# Shaping a helical minibinder against a DUF3168 protein

The target, a DUF3168 domain-containing protein from Micromonosporaceae: MTVYVQPDVDAALVVYLTAHPALAPLHSGRVGTRLAPGSAPAVRTSSLGGAYAWPWESTPEFQIEWWGGDQAAASRLARTGEAALYGLLGPITGGWITALDIPLSMLWSPDETSGRARYLTQVQLTVNPEGST

The starting binder, 71 residues long: QNFSMAGAKTRAEKRRVLAEALKELRKSAAELKRDYEESGSSGSPAAKESEEKYLNAYRQLRRLYREYQAQ

Backbone model:
Amino acid sequence: MTVYVQPDVDAALVVYLTAHPALAPLHSGRVGTRLAPGSAPAVRTSSLGGAYAWPWESTPEFQIEWWGGDQAAASRLARTGEAALYGLLGPITGGWITALDIPLSMLWSPDETSGRARYLTQVQLTVNPEGST
Amino acid sequence: QNFSMAGAKTRAEKRRVLAEALKELRKSAAELKRDYEESGSSGSPAAKESEEKYLNAYRQLRRLYREYQAQ
Repeated sequence: MTVYVQPDVDAALVVYLTAHPALAPLHSGRVGTRLAPGSAPAVRTSSLGGAYAWPWESTPEFQIEWWGGDQAAASRLARTGEAALYGLLGPITGGWITALDIPLSMLWSPDETSGRARYLTQVQLTVNPEGST
Repeated sequence: QNFSMAGAKTRAEKRRVLAEALKELRKSAAELKRDYEESGSSGSPAAKESEEKYLNAYRQLRRLYREYQAQ
């Protein structure tokens, strides 16, 4: 009996964005599912759920927040980050990211409370879990 | 469909082999969905055969990717 356990895509996404050589100089390691404190550039990812109608395939969706100290910094991080997302295709622990779609690109959405600059991206991944007996 | 790096000499040619193996995986996943829908159950002979085809496509892609990364 084959068991298809969903890989930890949330973690894989954070690891990828943290280590990406074009992004690391921009965010200085300030990447996670919780927003790093302070006004320096940062990346926050949030799971939006997704379809899981078949054991061998899921379509998890994520929101990615690209924060900057000003709009120019947020824009540079966001544009670089969206380009880097296309490198997600490939193996991850426990499965394979086989497709990527960006239904929402470069949405200007500053935080009204803090006044911090932020762009949003929404990404949908297709993930094929590794089967195990 | 069986794919091989044996005739691919450049990284671009090897990437094309990987792309074809990925397309085969996606095709086999779609066929498996179809056979599940038609059979109404994961236990049918048709769905089980399609599942083996899917698993073989996944293993092939993984093997080729490891070969590619070893270059």

The target's site includes a loop bearing Trp54, Trp56 and Glu57, a strand bearing Gly95, Trp96 and Thr98, and residues near the chain's ends, notably Tyr4 and Glu130. The binder's first helix lies against the loop and Thr98, while its second runs from Tyr4 to Trp96.

All structures and binding effects here are model predictions, and experiments might show otherwise. Each step alters the template, meaning the best design so far, and is compared with it.

## The tryptophan loop and the Trp96 strand

Step 1. Binder Lys33 lies against the target's Trp54 and Trp56 and forms a salt bridge with Glu57. What follows from changing lysine 33 to histidine?

Prediction: The design ranks better and becomes the template. His33 packs and hydrogen-bonds with target Trp54, while binder Arg26 takes over the bridge to Glu57. A compact polar ring may suit this aromatic loop better than a flexible lysine.

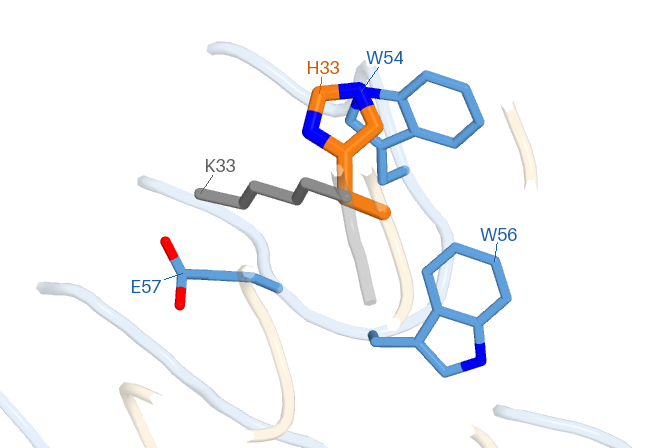
Lysine 33 to histidine near Trp54, Trp56 and Glu57, with the old side chain gray, the new one orange and target residues blue. The close-ups each come from a single predicted structure, whose polar contacts are dashed; the text counts only contacts that most of the models share.

Step 2. Binder Tyr58 hydrogen-bonds to the target's Gly95 backbone and packs against Gly95, Trp96, Pro129 and Glu130; binder Tyr65 covers Pro91 and Trp96. What happens on changing tyrosine 58 to lysine and tyrosine 65 to glutamate?

Prediction: It ranks far worse, with no reliable binding mode. Trading both rings for charges probably strips cover from Trp96, though either substitution could be responsible.

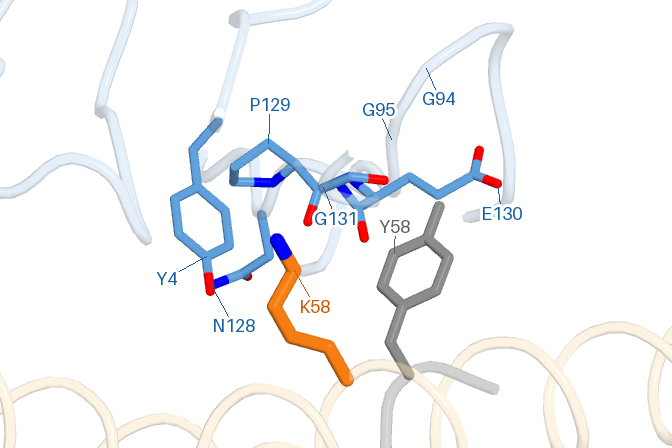
Tyrosine 58 to lysine, overlaid on the template's pose near target Gly95, Pro129 and Glu130.

Step 3. At the same positions flanking target Trp96, what about tyrosine 58 to phenylalanine and tyrosine 65 to histidine?

Prediction: The rank is about the same, and the template stays. Both rings keep their predecessors' packing partners. Phe58 cannot hydrogen-bond to target Gly95, suggesting that the ring matters more than the hydroxyl.

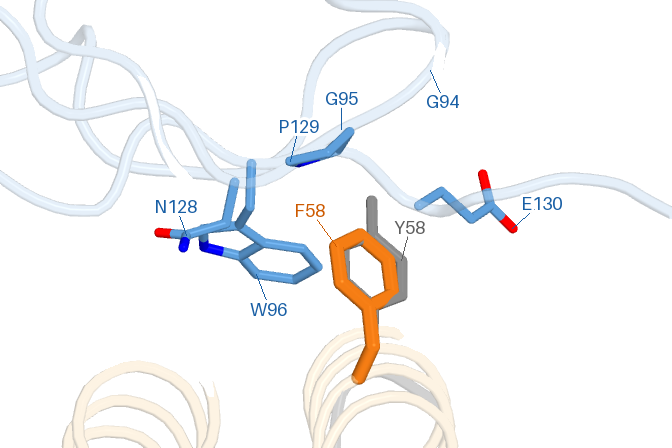
Tyrosine 58 to phenylalanine beside target Gly95, Trp96 and Pro129.

Step 4. Binder Ala29 only grazes the target's Trp56, Glu57 and Asn128, while Tyr58 sits between Trp96 and Pro129. How does the design fare with alanine 29 to methionine and tyrosine 58 to glutamate?

Prediction: Predicted affinity is far lower. Met29 packs against its neighbours and Glu58 hydrogen-bonds to target Trp96 and the Gly131 backbone. However, binder Arg26 loses its salt bridge, and binder Tyr54 leaves target Tyr4 and Trp56. The new contacts seem to cost better ones.

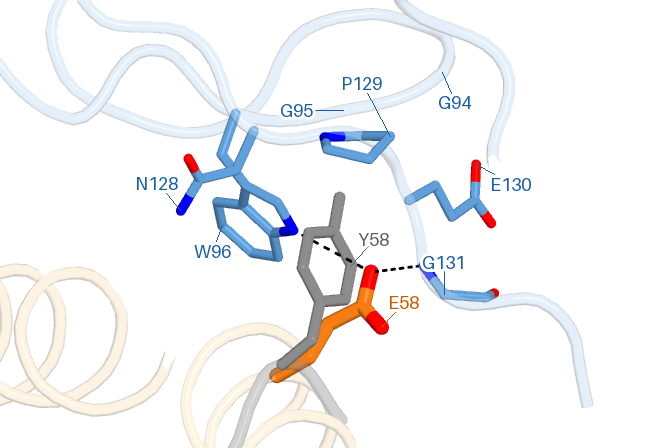
Tyrosine 58 to glutamate near target Trp96, Glu130 and Gly131.

Step 5. Binder Leu32 rests on target Trp56. What is the effect of leucine 32 to phenylalanine?

Prediction: The variant ranks worse. Phe32 reaches the target's Tyr4 and Pro55 as well as Trp56, but binder His33 stops packing on Trp54. The bulkier ring may nudge the helix out of its fit with the loop.

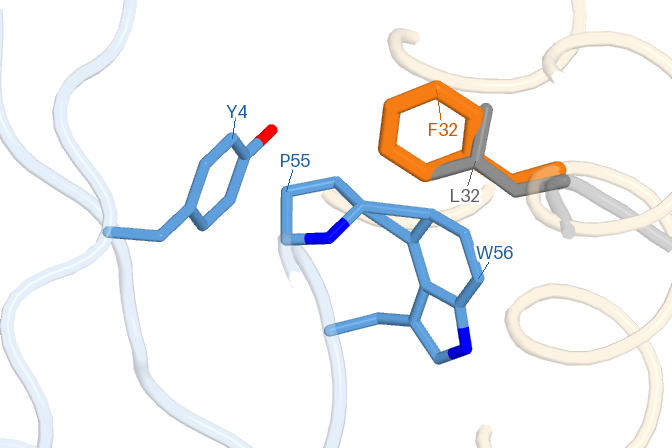
Leucine 32 to phenylalanine among target Tyr4, Pro55 and Trp56.

Step 6. Binder Glu37 lies against target Trp54, and Tyr58 against Gly95, Trp96 and Pro129. What comes of glutamate 37 to methionine with tyrosine 58 to histidine?

Prediction: Affinity is predicted to be lower. Met37 keeps the Trp54 contact, but His58 leaves the target's Gly95 and Trp96 and hydrogen-bonds to the backbone of Asn128 and Pro129. A smaller, more polar ring may fill this spot poorly, although methionine could share the blame.

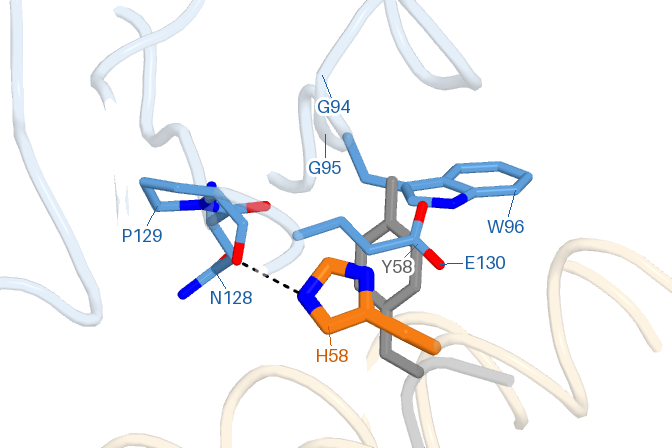
Tyrosine 58 to histidine near target Trp96, Asn128 and Pro129.

## Salt bridges and their aromatic neighbours

Step 7. Binder His33 packs and hydrogen-bonds with target Trp54, and binder Arg62 pairs with Glu130. Where do histidine 33 to asparagine and arginine 62 to alanine leave the design?

Prediction: It ranks about level, so neither is kept. Asn33 packs on target Trp54 and hydrogen-bonds to Trp56 and Glu57, while Ala62 merely brushes Trp96. Either the Glu130 bridge is dispensable or the new bonds offset its loss.

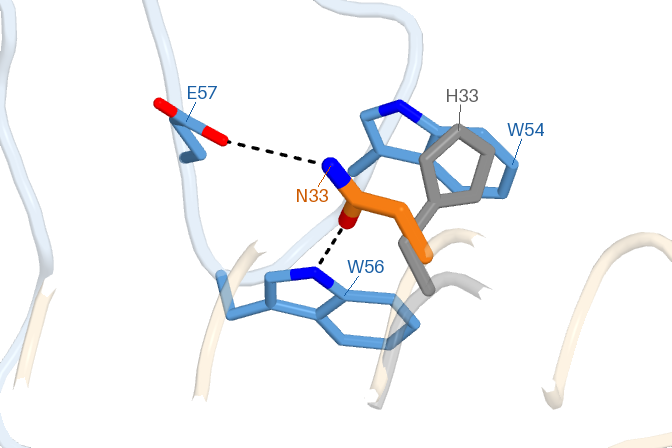
Histidine 33 to asparagine beside target Trp54, Trp56 and Glu57.

Step 8. Binder Glu37 touches target Trp54, and Tyr65 covers Pro91 and Trp96. What about glutamate 37 to isoleucine with tyrosine 65 to glutamate?

Prediction: The pair ranks far worse and yields no dependable complex. Glu65 also appears in step 2, so a negative charge beside this nonpolar patch is a suspect, though it is never tested alone.

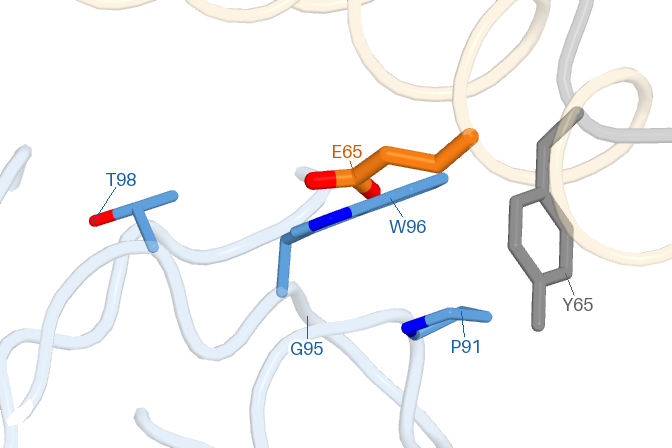
Tyrosine 65 to glutamate, overlaid on the template's pose near target Pro91 and Trp96.

Step 9. Binder Arg26 bridges to the target's Glu57 and lies across Thr98 and Thr126. What does arginine 26 to phenylalanine do?

Prediction: Computed affinity is far lower, and the binder's placement becomes uncertain. This substitution alone is responsible. Arginine can probably both pack along the threonines and reach the carboxylate, whereas a rigid, uncharged ring cannot.

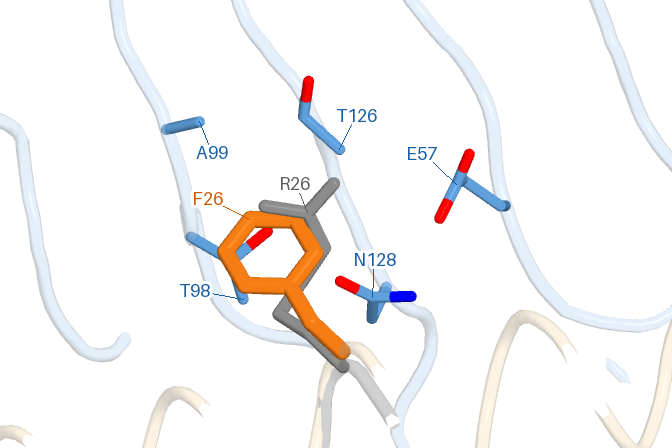
Arginine 26 to phenylalanine near target Glu57, Thr98 and Thr126.

Step 10. Binder His33 contacts target Trp54. The binder's Tyr54 packs against the target's Tyr4 and Trp56 and hydrogen-bonds to the Pro129 backbone. What results from histidine 33 to asparagine with tyrosine 54 to tryptophan?

Prediction: The design ranks far worse, without a trustworthy pose. Since Asn33 is tolerated in step 7, suspicion falls on the new tryptophan, which is larger and lacks tyrosine's hydroxyl.

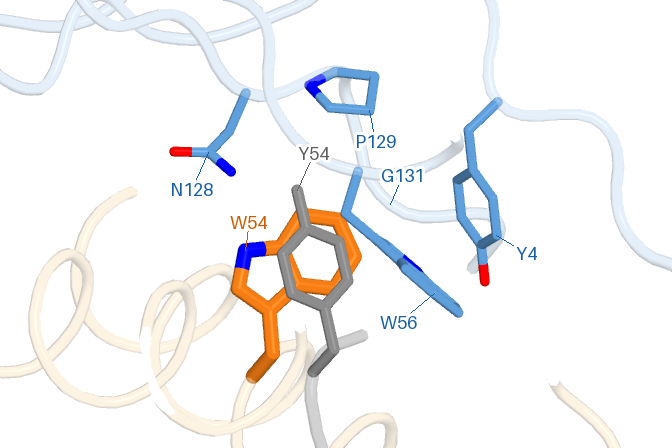
Tyrosine 54 to tryptophan among target Tyr4, Trp56 and Pro129.

## Around the rim of the site

Step 11. Binder Leu22 touches target Thr98, and Arg62 pairs with Glu130. How do leucine 22 to valine and arginine 62 to lysine compare?

Prediction: Predicted affinity is higher, and both enter the template. Val22 retains Thr98, while Lys62 keeps the bridge and also packs on target Trp96. Binder His33 shifts to the target's Ala53 and the Trp54 backbone. Lysine's added packing may help, but the two effects cannot be separated.

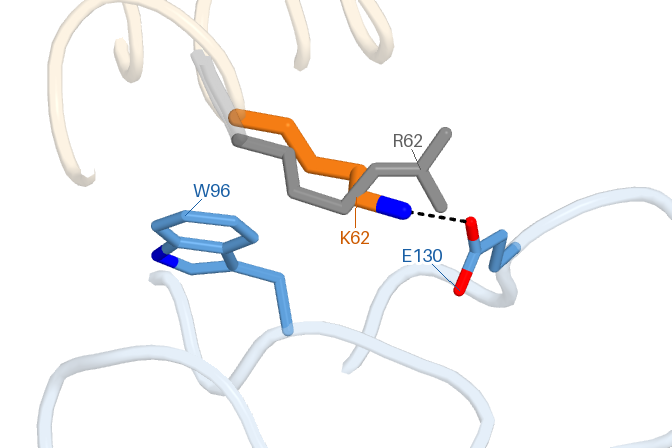
Arginine 62 to lysine beside target Trp96 and Glu130.

Step 12. Binder Glu51 packs and hydrogen-bonds with target Tyr4. What happens with glutamate 51 to aspartate?

Prediction: The rank hardly moves, and Glu51 stays. Asp51 hydrogen-bonds to the target's Thr2 and Tyr4, while binder Leu55 loses Tyr4. Either acid appears able to serve as the acceptor here.

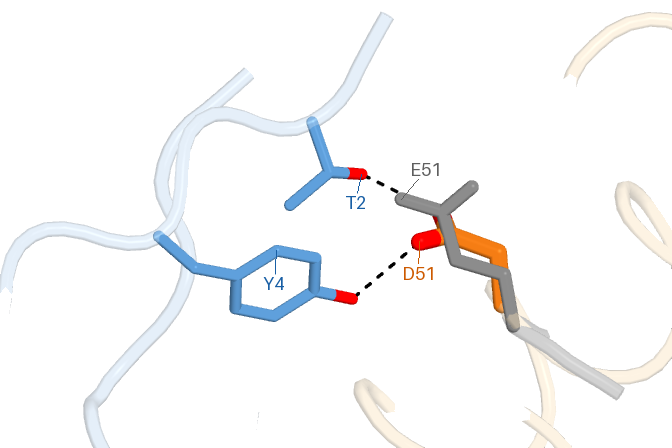
Glutamate 51 to aspartate near target Thr2 and Tyr4.

Step 13. Binder Tyr65 covers target Pro91 and Trp96. What is the effect of tyrosine 65 to asparagine?

Prediction: Modelled affinity is about unchanged, and the template stands. Asn65 touches Trp96 but not Pro91. A ring thus seems optional here, which fits the idea that glutamate's charge is the difficulty in steps 2 and 8.

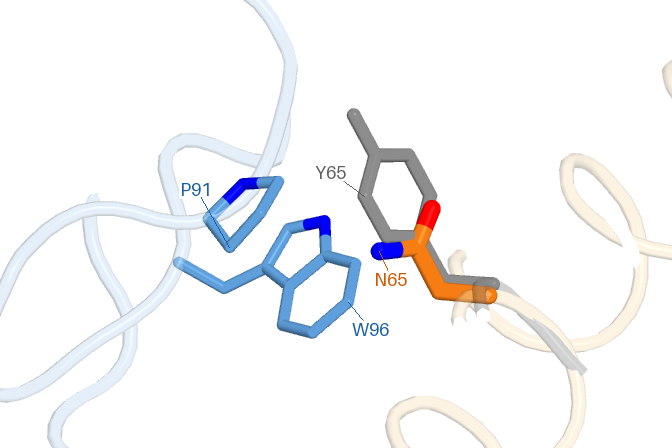
Tyrosine 65 to asparagine beside target Pro91 and Trp96.

Step 14. Binder Leu32 rests on target Trp56, while His33 touches Ala53 and hydrogen-bonds to the Trp54 backbone. What follows from leucine 32 to threonine with histidine 33 to glutamine?

Prediction: This ranks better and becomes the template. Thr32 keeps Trp56, and Gln33 packs on both target tryptophans. Binder Glu37, Tyr54 and Leu55 pick up target Trp54, Asn128 and Thr2, respectively. A smaller residue at 32 may let the helix settle, consistent with step 5, but the credit belongs to the pair.

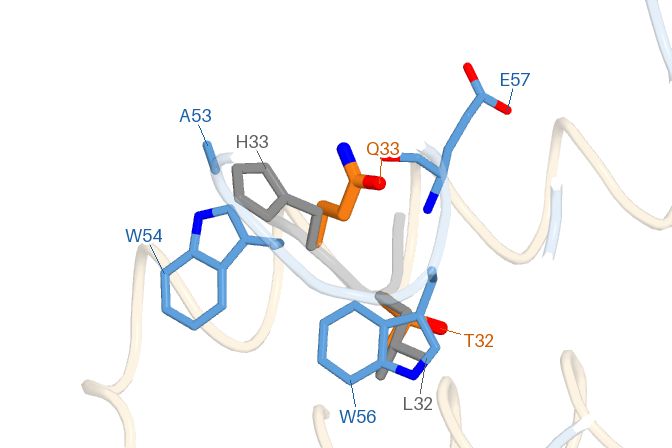
Leucine 32 to threonine and histidine 33 to glutamine near target Trp54 and Trp56.

## From Tyr4 across to Trp96

Step 15. Binder Ala29 now packs on target Trp56, and Glu51 hydrogen-bonds to Tyr4. How does the design respond to alanine 29 to leucine and glutamate 51 to lysine?

Prediction: It ranks far worse, and no convincing complex emerges. Leucine may crowd Trp56, as methionine may in step 4, while lysine reverses the charge and removes an acceptor for Tyr4. Either could be decisive.

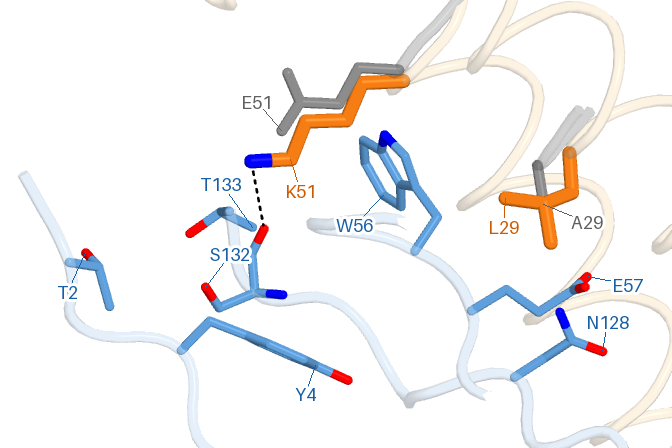
Alanine 29 to leucine and glutamate 51 to lysine near target Tyr4 and Trp56.

Step 16. Binder Glu51 and Tyr54 both contact target Tyr4, with Tyr54 also reaching Trp56, Asn128 and Pro129. What about glutamate 51 to glutamine with tyrosine 54 to leucine?

Prediction: Expected affinity is far lower, with the pose in doubt. Glutamine can still hydrogen-bond, so losing the tyrosine's ring and hydroxyl is the likelier cause, though the missing charge may contribute.

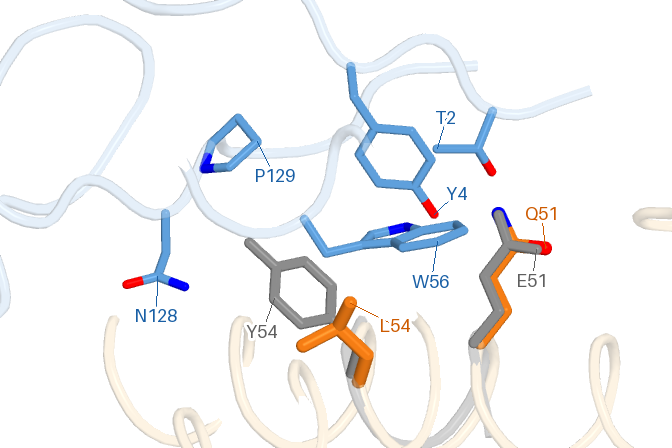
Glutamate 51 to glutamine and tyrosine 54 to leucine, overlaid on the template's pose near target Tyr4, Trp56 and Pro129.

Step 17. Binder Tyr58 and Leu61 both lie against target Trp96. What comes of tyrosine 58 to glutamine and leucine 61 to phenylalanine?

Prediction: The variant ranks far worse and has no well-defined placement. Every design lacking a six-membered ring at 58 has lost rank, pointing to the glutamine, but Phe61 could also crowd Trp96.

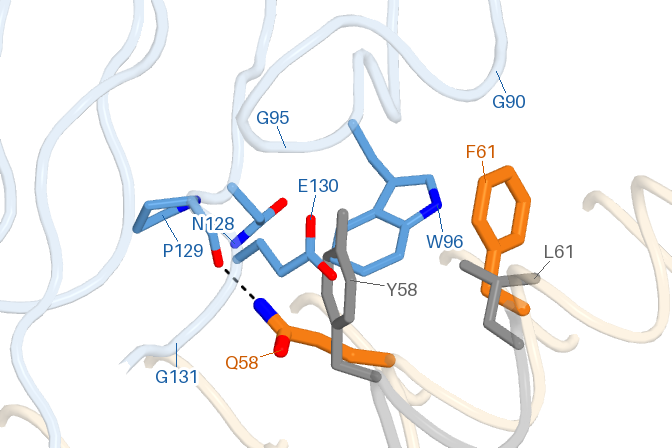
Tyrosine 58 to glutamine and leucine 61 to phenylalanine around target Gly95, Trp96 and Pro129.

Step 18. Binder Leu55 touches the target's Thr2 and Tyr4. What does leucine 55 to isoleucine do?

Prediction: It ranks about the same and is not kept. Ile55 touches only Thr2, while binder Lys62 adds packing on target Glu130. The exact branching at 55 seems to matter little.

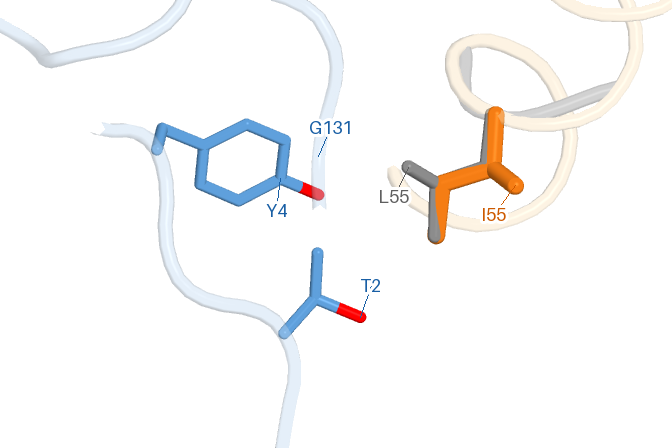
Leucine 55 to isoleucine near target Thr2 and Tyr4.

## What the target wants

The best design is the template from step 14, carrying Val22, Thr32, Gln33 and Lys62. It ranks far better than the start, and its interface is predicted with confidence.

Its sequence: QNFSMAGAKTRAEKRRVLAEAVKELRKSAAETQRDYEESGSSGSPAAKESEEKYLNAYRQLKRLYREYQAQ

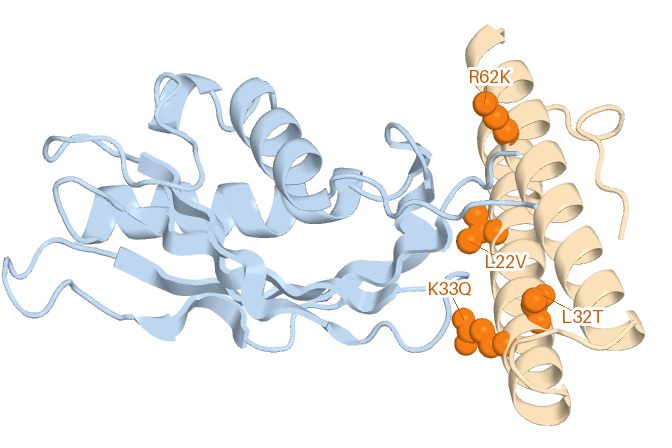
The final complex, with the target pale blue, the binder pale orange and side chains that differ from the start as orange spheres.

The predictions favor an interface carried by binder positions 26, 54 and 58. Arg26 pairs with target Glu57, Tyr54 spans target Tyr4, Trp56 and Pro129, and tyrosine or phenylalanine at 58 fits against target Gly95 and Trp96. The evidence for the two rings comes only from paired substitutions.

Facing the target's tryptophan loop, they favor small residues at binder positions 29 and 32 and a neutral polar one such as glutamine at 33, alongside the untested Tyr36. Elsewhere, the binder does well with an acid at 51, branched nonpolar residues at 22, 55 and 61, and lysine at 62. Position 65 accepts tyrosine, histidine or asparagine.

The clearest things to avoid are phenylalanine at 26 or 32. Paired substitutions also warn against bulk at 29, replacing Tyr54, polar or charged replacements at 58, and glutamate at 65. Added contacts do not guarantee higher predicted affinity, particularly when existing ones are displaced.